# Designing a minibinder for a FAS1-like dehydratase domain

The target was a FAS1-like dehydratase domain-containing protein from Pseudomonadota. Its site centred on an exposed β-strand, to which a 63-residue minibinder could add a strand of its own. All structures and outcomes here were computed, and none was tested experimentally.

Target sequence: MNVPLVTDAWKADWQPMVAAVGRNFDDRPIVFAADRIEYSAVRRWLEPLEFDCALHYDRDVARRHGHEDVVVPVAALPTFALEPMWRPGDVLFDSDARDAQPSRSAVSGIRCGLEPPTTGFFATDLDIDYLLPVTVGDRLAKHGAWLVACEPKETRVGRGAFITWQSQLVNERLDVVARIRTTFFRYNPSPES

Starting binder: MDRLNIKFYKVNDDTFIVIVTATFKNNDSTKTFEIDTDEFYRAFNDDGDDYFFLLIILLAFLR

Predicted complex (target, then binder):
Amino acid sequence: MNVPLVTDAWKADWQPMVAAVGRNFDDRPIVFAADRIEYSAVRRWLEPLEFDCALHYDRDVARRHGHEDVVVPVAALPTFALEPMWRPGDVLFDSDARDAQPSRSAVSGIRCGLEPPTTGFFATDLDIDYLLPVTVGDRLAKHGAWLVACEPKETRVGRGAFITWQSQLVNERLDVVARIRTTFFRYNPSPES
Amino acid sequence: MDRLNIKFYKVNDDTFIVIVTATFKNNDSTKTFEIDTDEFYRAFNDDGDDYFFLLIILLAFLR
């Protein structure tokens, strides 16, 4: 039997977030990357890393293994799913109201508005399931922001919550090619002891 | 590769421990290394490039 102690009363500030677990906080229409994946983009991604798998370089090898074209390395998929960032005429900075929290990490851009105030933040986990192969000629998008966990906890660095967000990468057929989960710890630092 | 997991542990103000596990079929391969805090936040603060730094870490492990 677990009855909340008085020392755990701070967790009540997190309960709106905990209660929202399961919701999608980004159900906007899917925005695909500006371009289909090209041979040169795959090569440029691989060459500094000296990755030498022929499936990623040679169309004939890839086709012999049952793929329509050169296979995109799975580690590159999030890069190829980025939506267009800017076009001539866009305004990237509209005001200081973009984010009330200090801009410490672009990865923390997903917020649902239910979080209590915190001053500390860092990523703790990145977890990716690769579900379908991706080849040259595909066009990808990142879709959704499901809140899949919020676990209030006191740690060495402070009181906060482990928050897990899930997104998915889709192709133009809307097949899910990958699922991405990112966990962050958002916290208020412990008093110095 | 079927699954990728990366864990980050903040050790102190200057250092994170990074643990990378890649799963292929039923085999896990794990690599552990340190990254300084400035490098960590650069990898996660750059628009459009945060996956690039993460992927560099992964490829160093998978090579």

Binder D2, L4, I6 and F8 initially formed backbone hydrogen bonds with target Y130, I128, L126 and T124, respectively. Between them, binder R3, N5 and K7 met the target's aspartates, while the binder's first helix covered target F122 and A123. Each candidate was built from and compared with the parent sequence, the best design up to that point.

## The paired strands and their surroundings

Let's talk about G48N, which made no appreciable difference to predicted binding. In the binder's second helix, glycine had lacked a steady contact, and asparagine only grazed target S108 and G109. The pose shifted and binder D47 gained a salt bridge with target R111, to no net benefit.

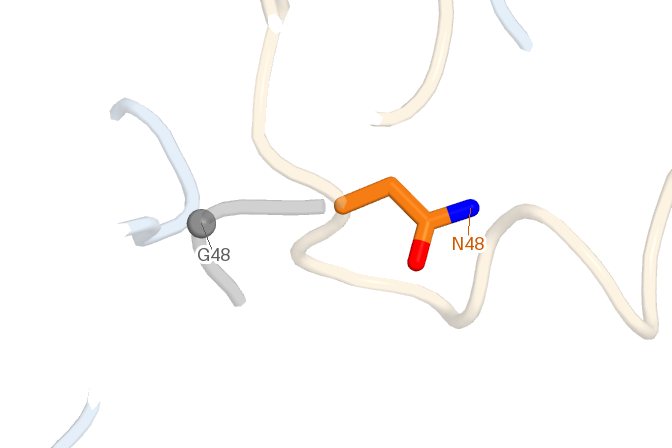
G48N with the old binder overlaid on the new pose, old side chain gray and new orange; target residues, blue in close-ups, are too distant to appear. Each close-up shows one of several predicted models, with close polar atoms joined by dashes; the discussion ignores those that don't recur across predictions.

In the presence of L4K, predicted binding appeared greatly diminished. Lysine kept the backbone hydrogen bond to target I128 but lost leucine's packing against I128 and Y130. As the pose moved, binder M1 also left target V74 and Y130. This hydrophobic patch probably accommodated a charge poorly.

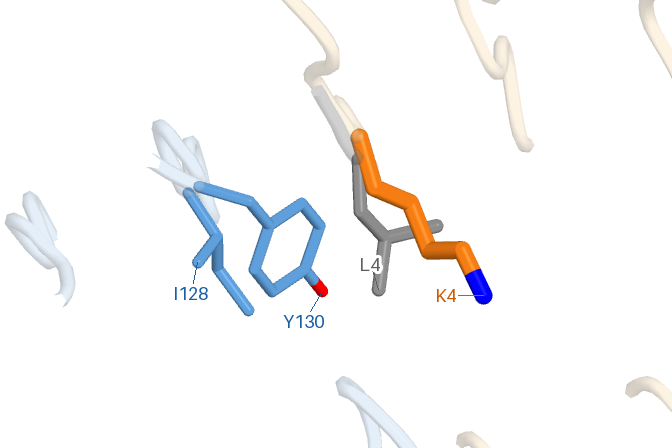
L4K beside target I128 and Y130.

With L4R+K7L+L58A in place, the target was predicted to be engaged far worse than by the parent sequence. No reliable pose emerged. Position 4 again became charged, and the binder lost the lysine that had paired with target D125, whereas L58 had made no steady contact. Either strand change could have been responsible.

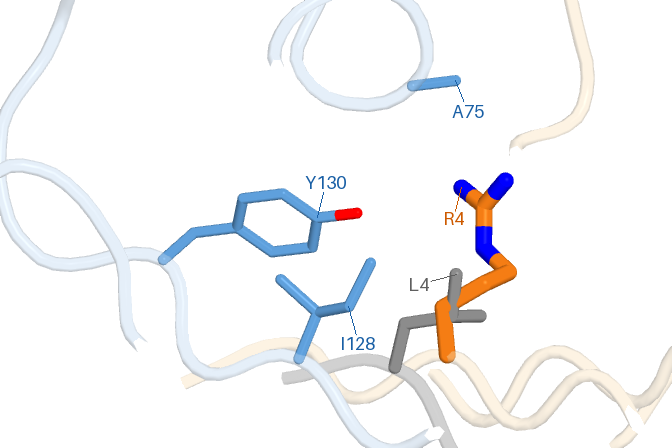
L4R with target A75, I128 and Y130.

Next came R3E+L4E+L59M, which hurt predicted binding severely and left the pose uncertain. Binder R3 had formed salt bridges with target D127 and D129, so glutamate would be expected to repel them. L4E put yet another charge at the hydrophobic position, while L59 had been free of steady contacts.

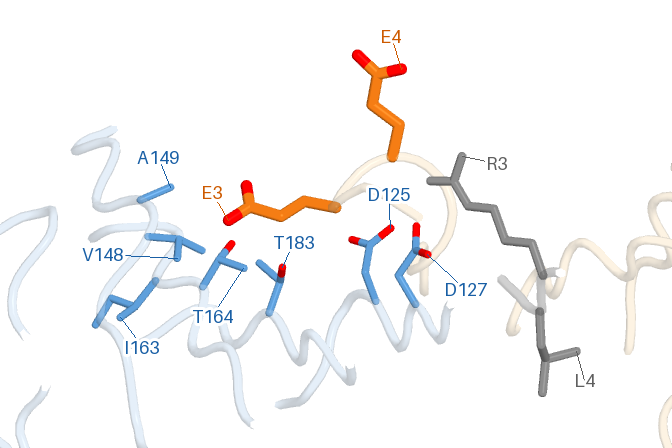
R3E+L4E laid onto the earlier pose, with target residues including D125 and D127.

In the presence of I6M+D47Q+L55F, modelled binding appeared unaffected. Methionine preserved isoleucine's backbone hydrogen bond and packing with target L126, suggesting room for different hydrophobic shapes. Binder positions 47 and 55 had no steady contacts before or after, although the pose shifted.

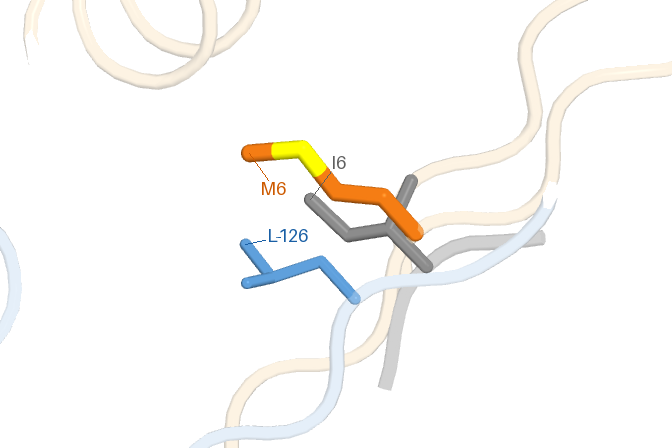
I6M against target L126.

With L59E in place, the target was predicted to be engaged about as well as by the parent sequence. Neither side chain held onto the target from this second-helix position. A shift brought binder L54 against target P78 and binder Y51 against target V107, without improving the outcome.

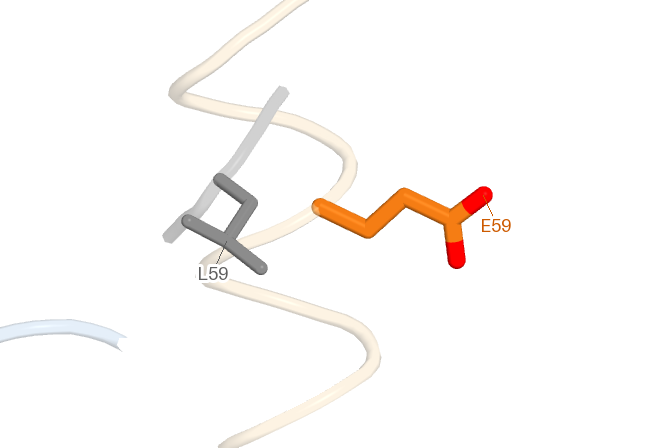
L59E with the old binder overlaid on the new pose and no target residue near enough to draw.

Consider N5R+N45S+L54A, which left predicted binding essentially unchanged. On the strand, arginine replaced a hydrogen bond to target D127 with packing and a salt bridge. Binder N45 and L54 had no steady contacts to lose, and in the shifted pose A54 merely brushed target A75 and T79.

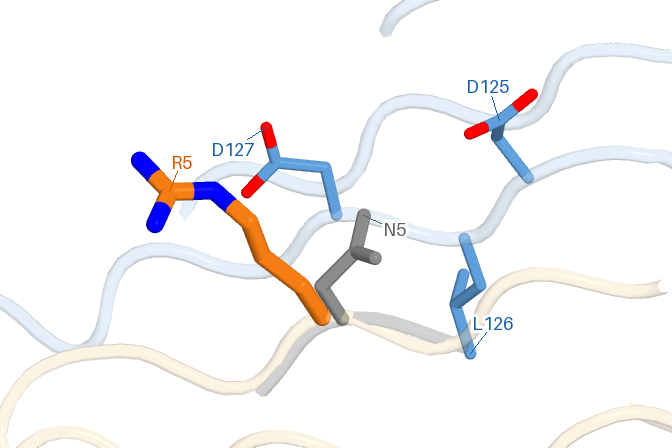
N5R beside target D125, L126 and D127.

In the presence of D2M+R3Q+F44R, predicted binding appeared sharply diminished. The model could not place the binder confidently. Glutamine removed the charge that had paired with target D127 and D129, and arginine replaced a ring that had rested on target V107 and A123. Both were plausible costs, while D2 had bonded through its backbone, which methionine could also offer.

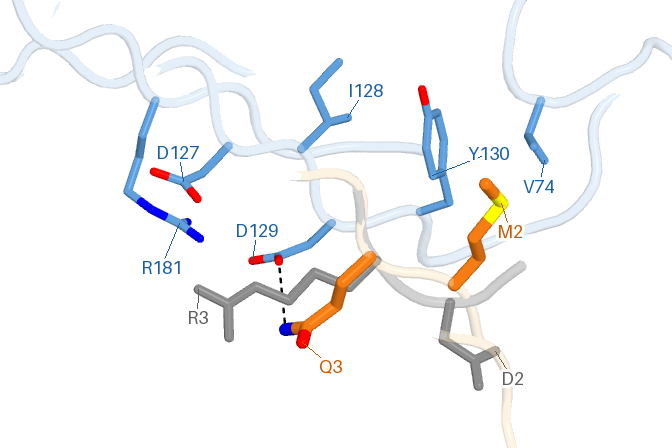
D2M+R3Q with target residues including D127, D129 and Y130.

With D2W+R3H+K10L in place, the target was predicted to be engaged worse than by the parent sequence. Tryptophan added packing on target Y130, but binder M1 lost its contacts there and at V74. Histidine hydrogen-bonded to target D129 in place of arginine's two salt bridges, probably a poor exchange. Leucine retained lysine's packing on target F122.

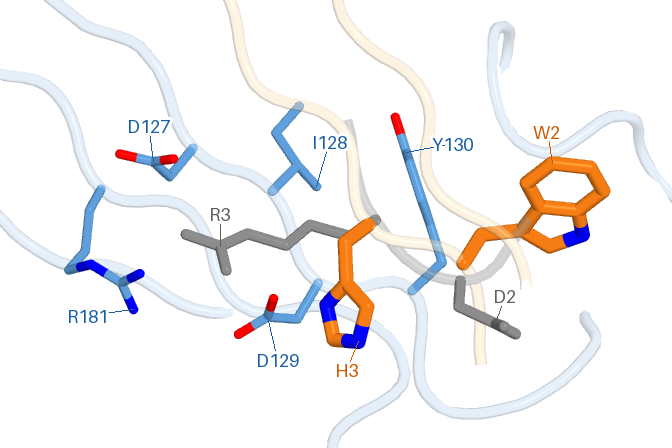
D2W+R3H with target residues including D127, D129 and Y130.

## The binder's helices alongside the strand

Let's talk about I6F+G48N+Y51S, which improved predicted binding. Phenylalanine kept the backbone hydrogen bond and packing with target L126, perhaps covering that leucine more fully. Binder N48 gained packing on target V107 and binder F8 on target D125, while position 51 still lacked a steady contact. G48N alone had been neutral, and no single change could be credited. All three entered the parent sequence.

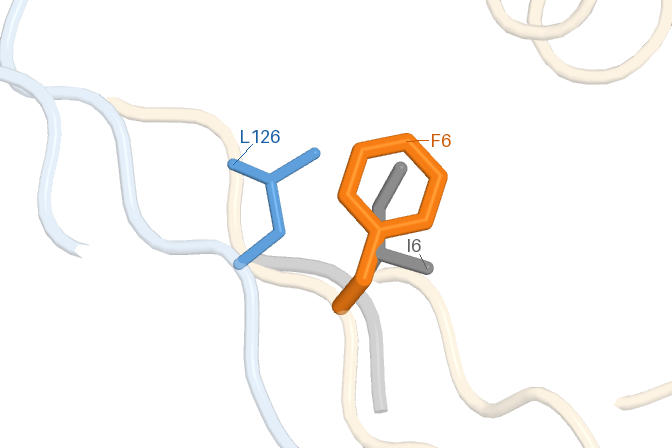
I6F against target L126.

In the presence of N48W, computed binding appeared unaffected. Tryptophan lost asparagine's contact with target V107 and found no other, and binder Y41 stopped packing on target F122. Those contacts were apparently dispensable in this pose, and N48 was retained.

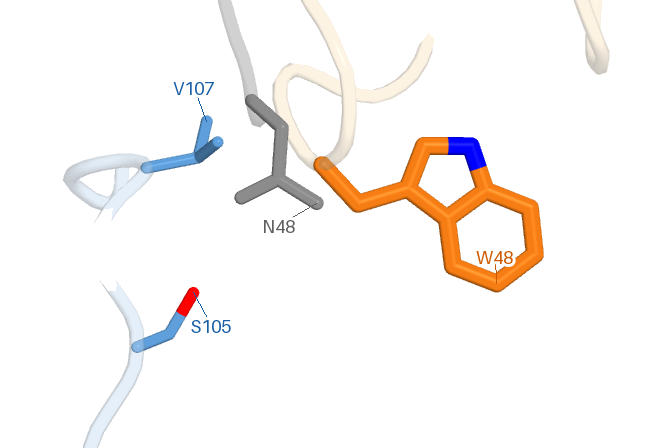
N48W near target S105 and V107.

With M1I+N45S+L59K in place, the target was predicted to be engaged much worse than by the parent sequence. Isoleucine preserved packing on target V74 and Y130, and position 59 remained out of contact. Binder N45, however, had by now been hydrogen-bonding to the backbone of target F121 and A123 and packing on F121 and F122. Serine lost all of this as the pose shifted, which may explain why N45S had been tolerated earlier but not here.

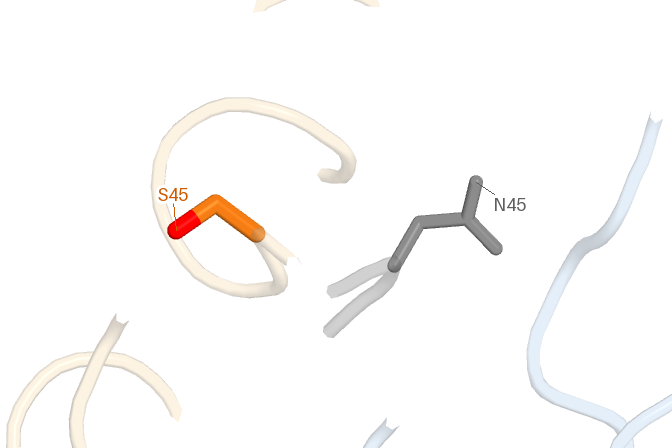
N45S with the old binder overlaid on the new pose and no target residue within drawing range.

Now take N5R+D50L+F52I, which helped predicted binding. Arginine traded asparagine's hydrogen bond for packing on target D127. Two previously unengaged positions found hydrophobic partners, with binder L50 on target P78 and V107 and binder I52 on target W45. In the shifted pose, binder D47 reached target P78 and L82, and binder N48 hydrogen-bonded to target T79. The second helix's new seating probably mattered, though no change was isolated. This candidate became the parent sequence.

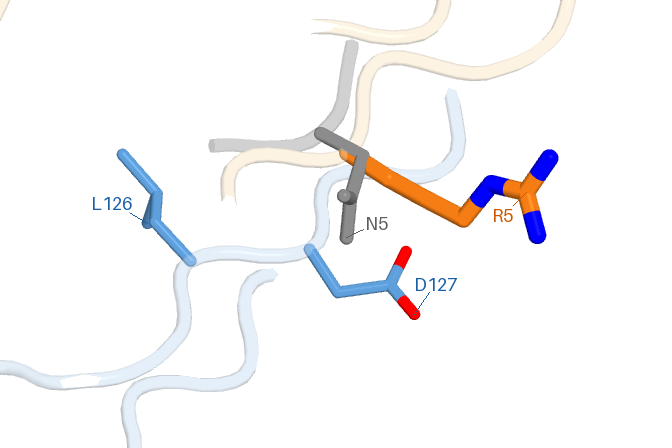
N5R beside target L126 and D127.

In the presence of R5L+F6R+I52F, predicted binding appeared greatly diminished, and no dependable pose was found. Isoleucine, methionine and phenylalanine at binder position 6 had all packed on target L126, so a charged arginine there was a likely culprit. The candidate also replaced the side chains that had contacted target D127 and W45.

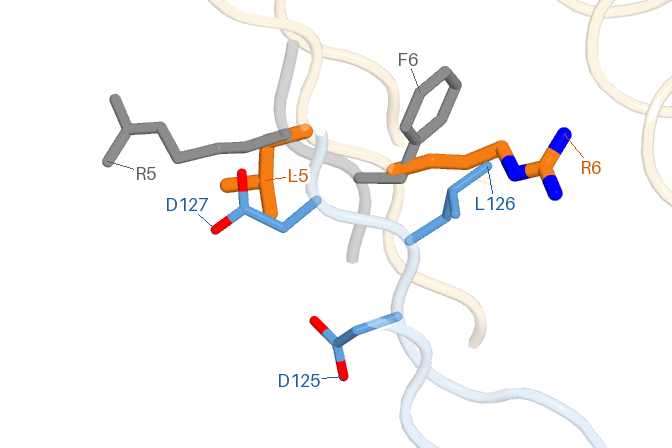
R5L+F6R with target D125, L126 and D127.

## The second helix and the target's helical face

With N48T+S51G+I52Y in place, the target was predicted to be engaged worse than by the parent sequence. Binder S51 had settled against target W45 and A76, hydrogen-bonding to T79 and to the backbone of A75 and T79. Glycine, which lacks a hydroxyl and tends to loosen helices, kept only glancing contacts. Threonine lost asparagine's hydrogen bond to target T79, and tyrosine lost isoleucine's packing on target W45.

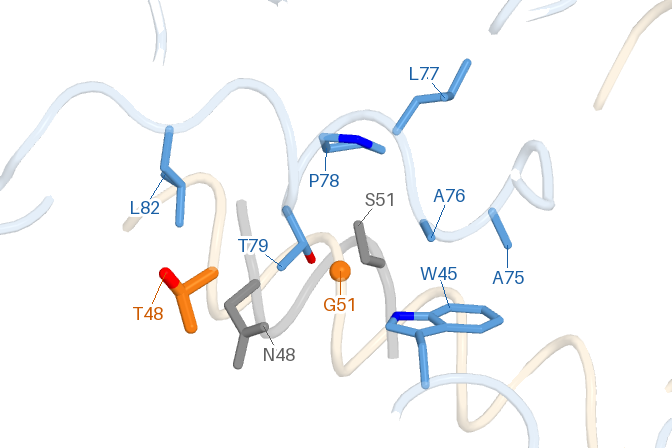
N48T+S51G with target residues including W45, A75, A76 and T79.

Let's talk about L59K on its own, which strengthened predicted binding. Leucine had by then been packing on target L49 and F51. Lysine kept the L49 packing, hydrogen-bonded to that residue's backbone and formed a salt bridge with target E50. Its long chain and charged tip seemed to suit this mixed surface, which position 59 had not reached in the earlier L59K candidate. The change joined the parent sequence.

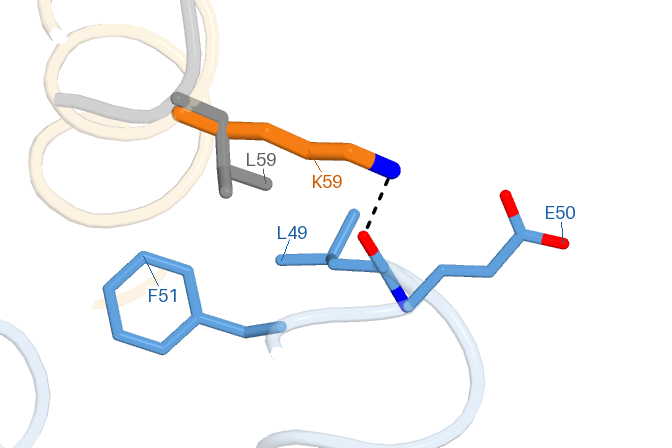
L59K with target L49, E50 and F51.

In the presence of L54A, modelled binding appeared markedly diminished. Leucine had packed on target A75, P78 and I128, spanning a helix and the strand, whereas alanine only skimmed target L126. The pose shifted, and binder F8, F40 and Y41 each lost packing. L54A had been tolerated when leucine was unengaged, so this position had apparently become an anchor.

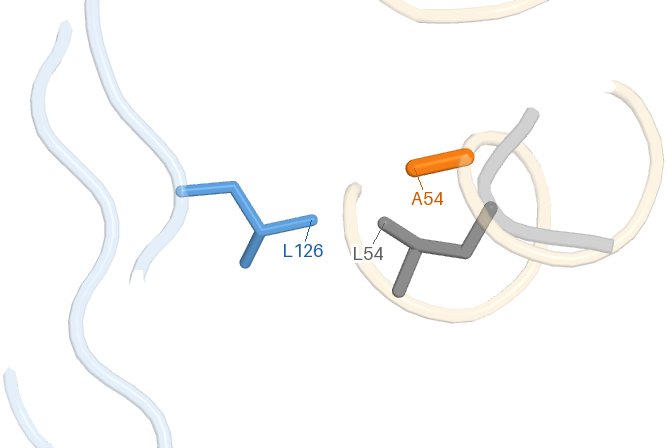
L54A near target L126, with the old binder overlaid on the new pose.

With F44I+N45R+L58D in place, the target was predicted to be engaged far worse than by the parent sequence. Binder F44 had packed on target A123, T182 and F184, a surface that the smaller isoleucine hardly reached. L58D introduced a charge where leucine had lightly touched target V74 and A75. Arginine's firmer contact with target V107 evidently did not compensate.

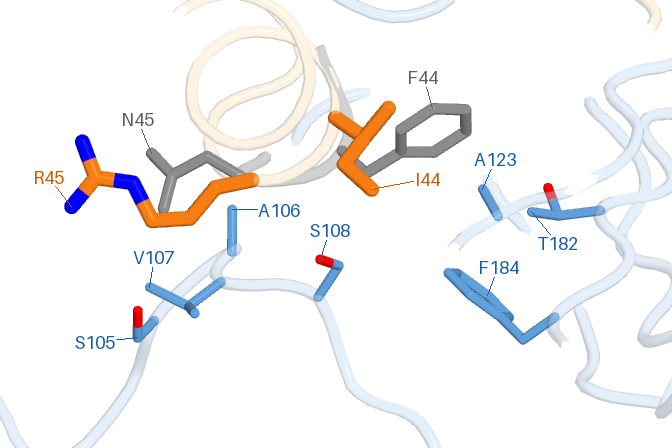
F44I+N45R with target residues including V107, A123, T182 and F184.

## What the target wants from a binder

The best design carried N5R+I6F+G48N+D50L+Y51S+F52I+L59K. It had a confidently modelled interface and was predicted to bind far better than the starting binder.

Final binder: MDRLRFKFYKVNDDTFIVIVTATFKNNDSTKTFEIDTDEFYRAFNDDNDLSIFLLIILKAFLR

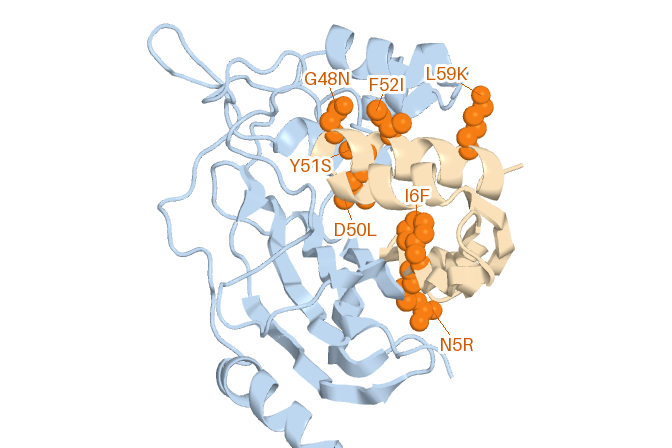
The final complex, with the target pale blue, the binder pale orange and side chains differing from the start as orange spheres.

The predictions favored a binder strand paired with target T124 to Y130, with hydrophobic side chains at positions 4, 6 and 8 and positive ones at 3 and 7 facing the target's aspartates. In the first helix, they favored aromatic residues at 40, 41 and 44 over target F121 to A123, with F44 also reaching F184.

In the second helix, they favored leucines at 50, 54 and 55 against target P78, A75 and W45, hydrogen-bonding N48 and S51 beside target T79, and K59 beside target E50. Several of these preferences were inferred from combined changes or contacts alone.

The predictions argued against charge at binder positions 4 and 6, loss of R3, and smaller side chains at 44, 51 and 54 once the second helix was seated. A change tolerated in one pose could be costly in another.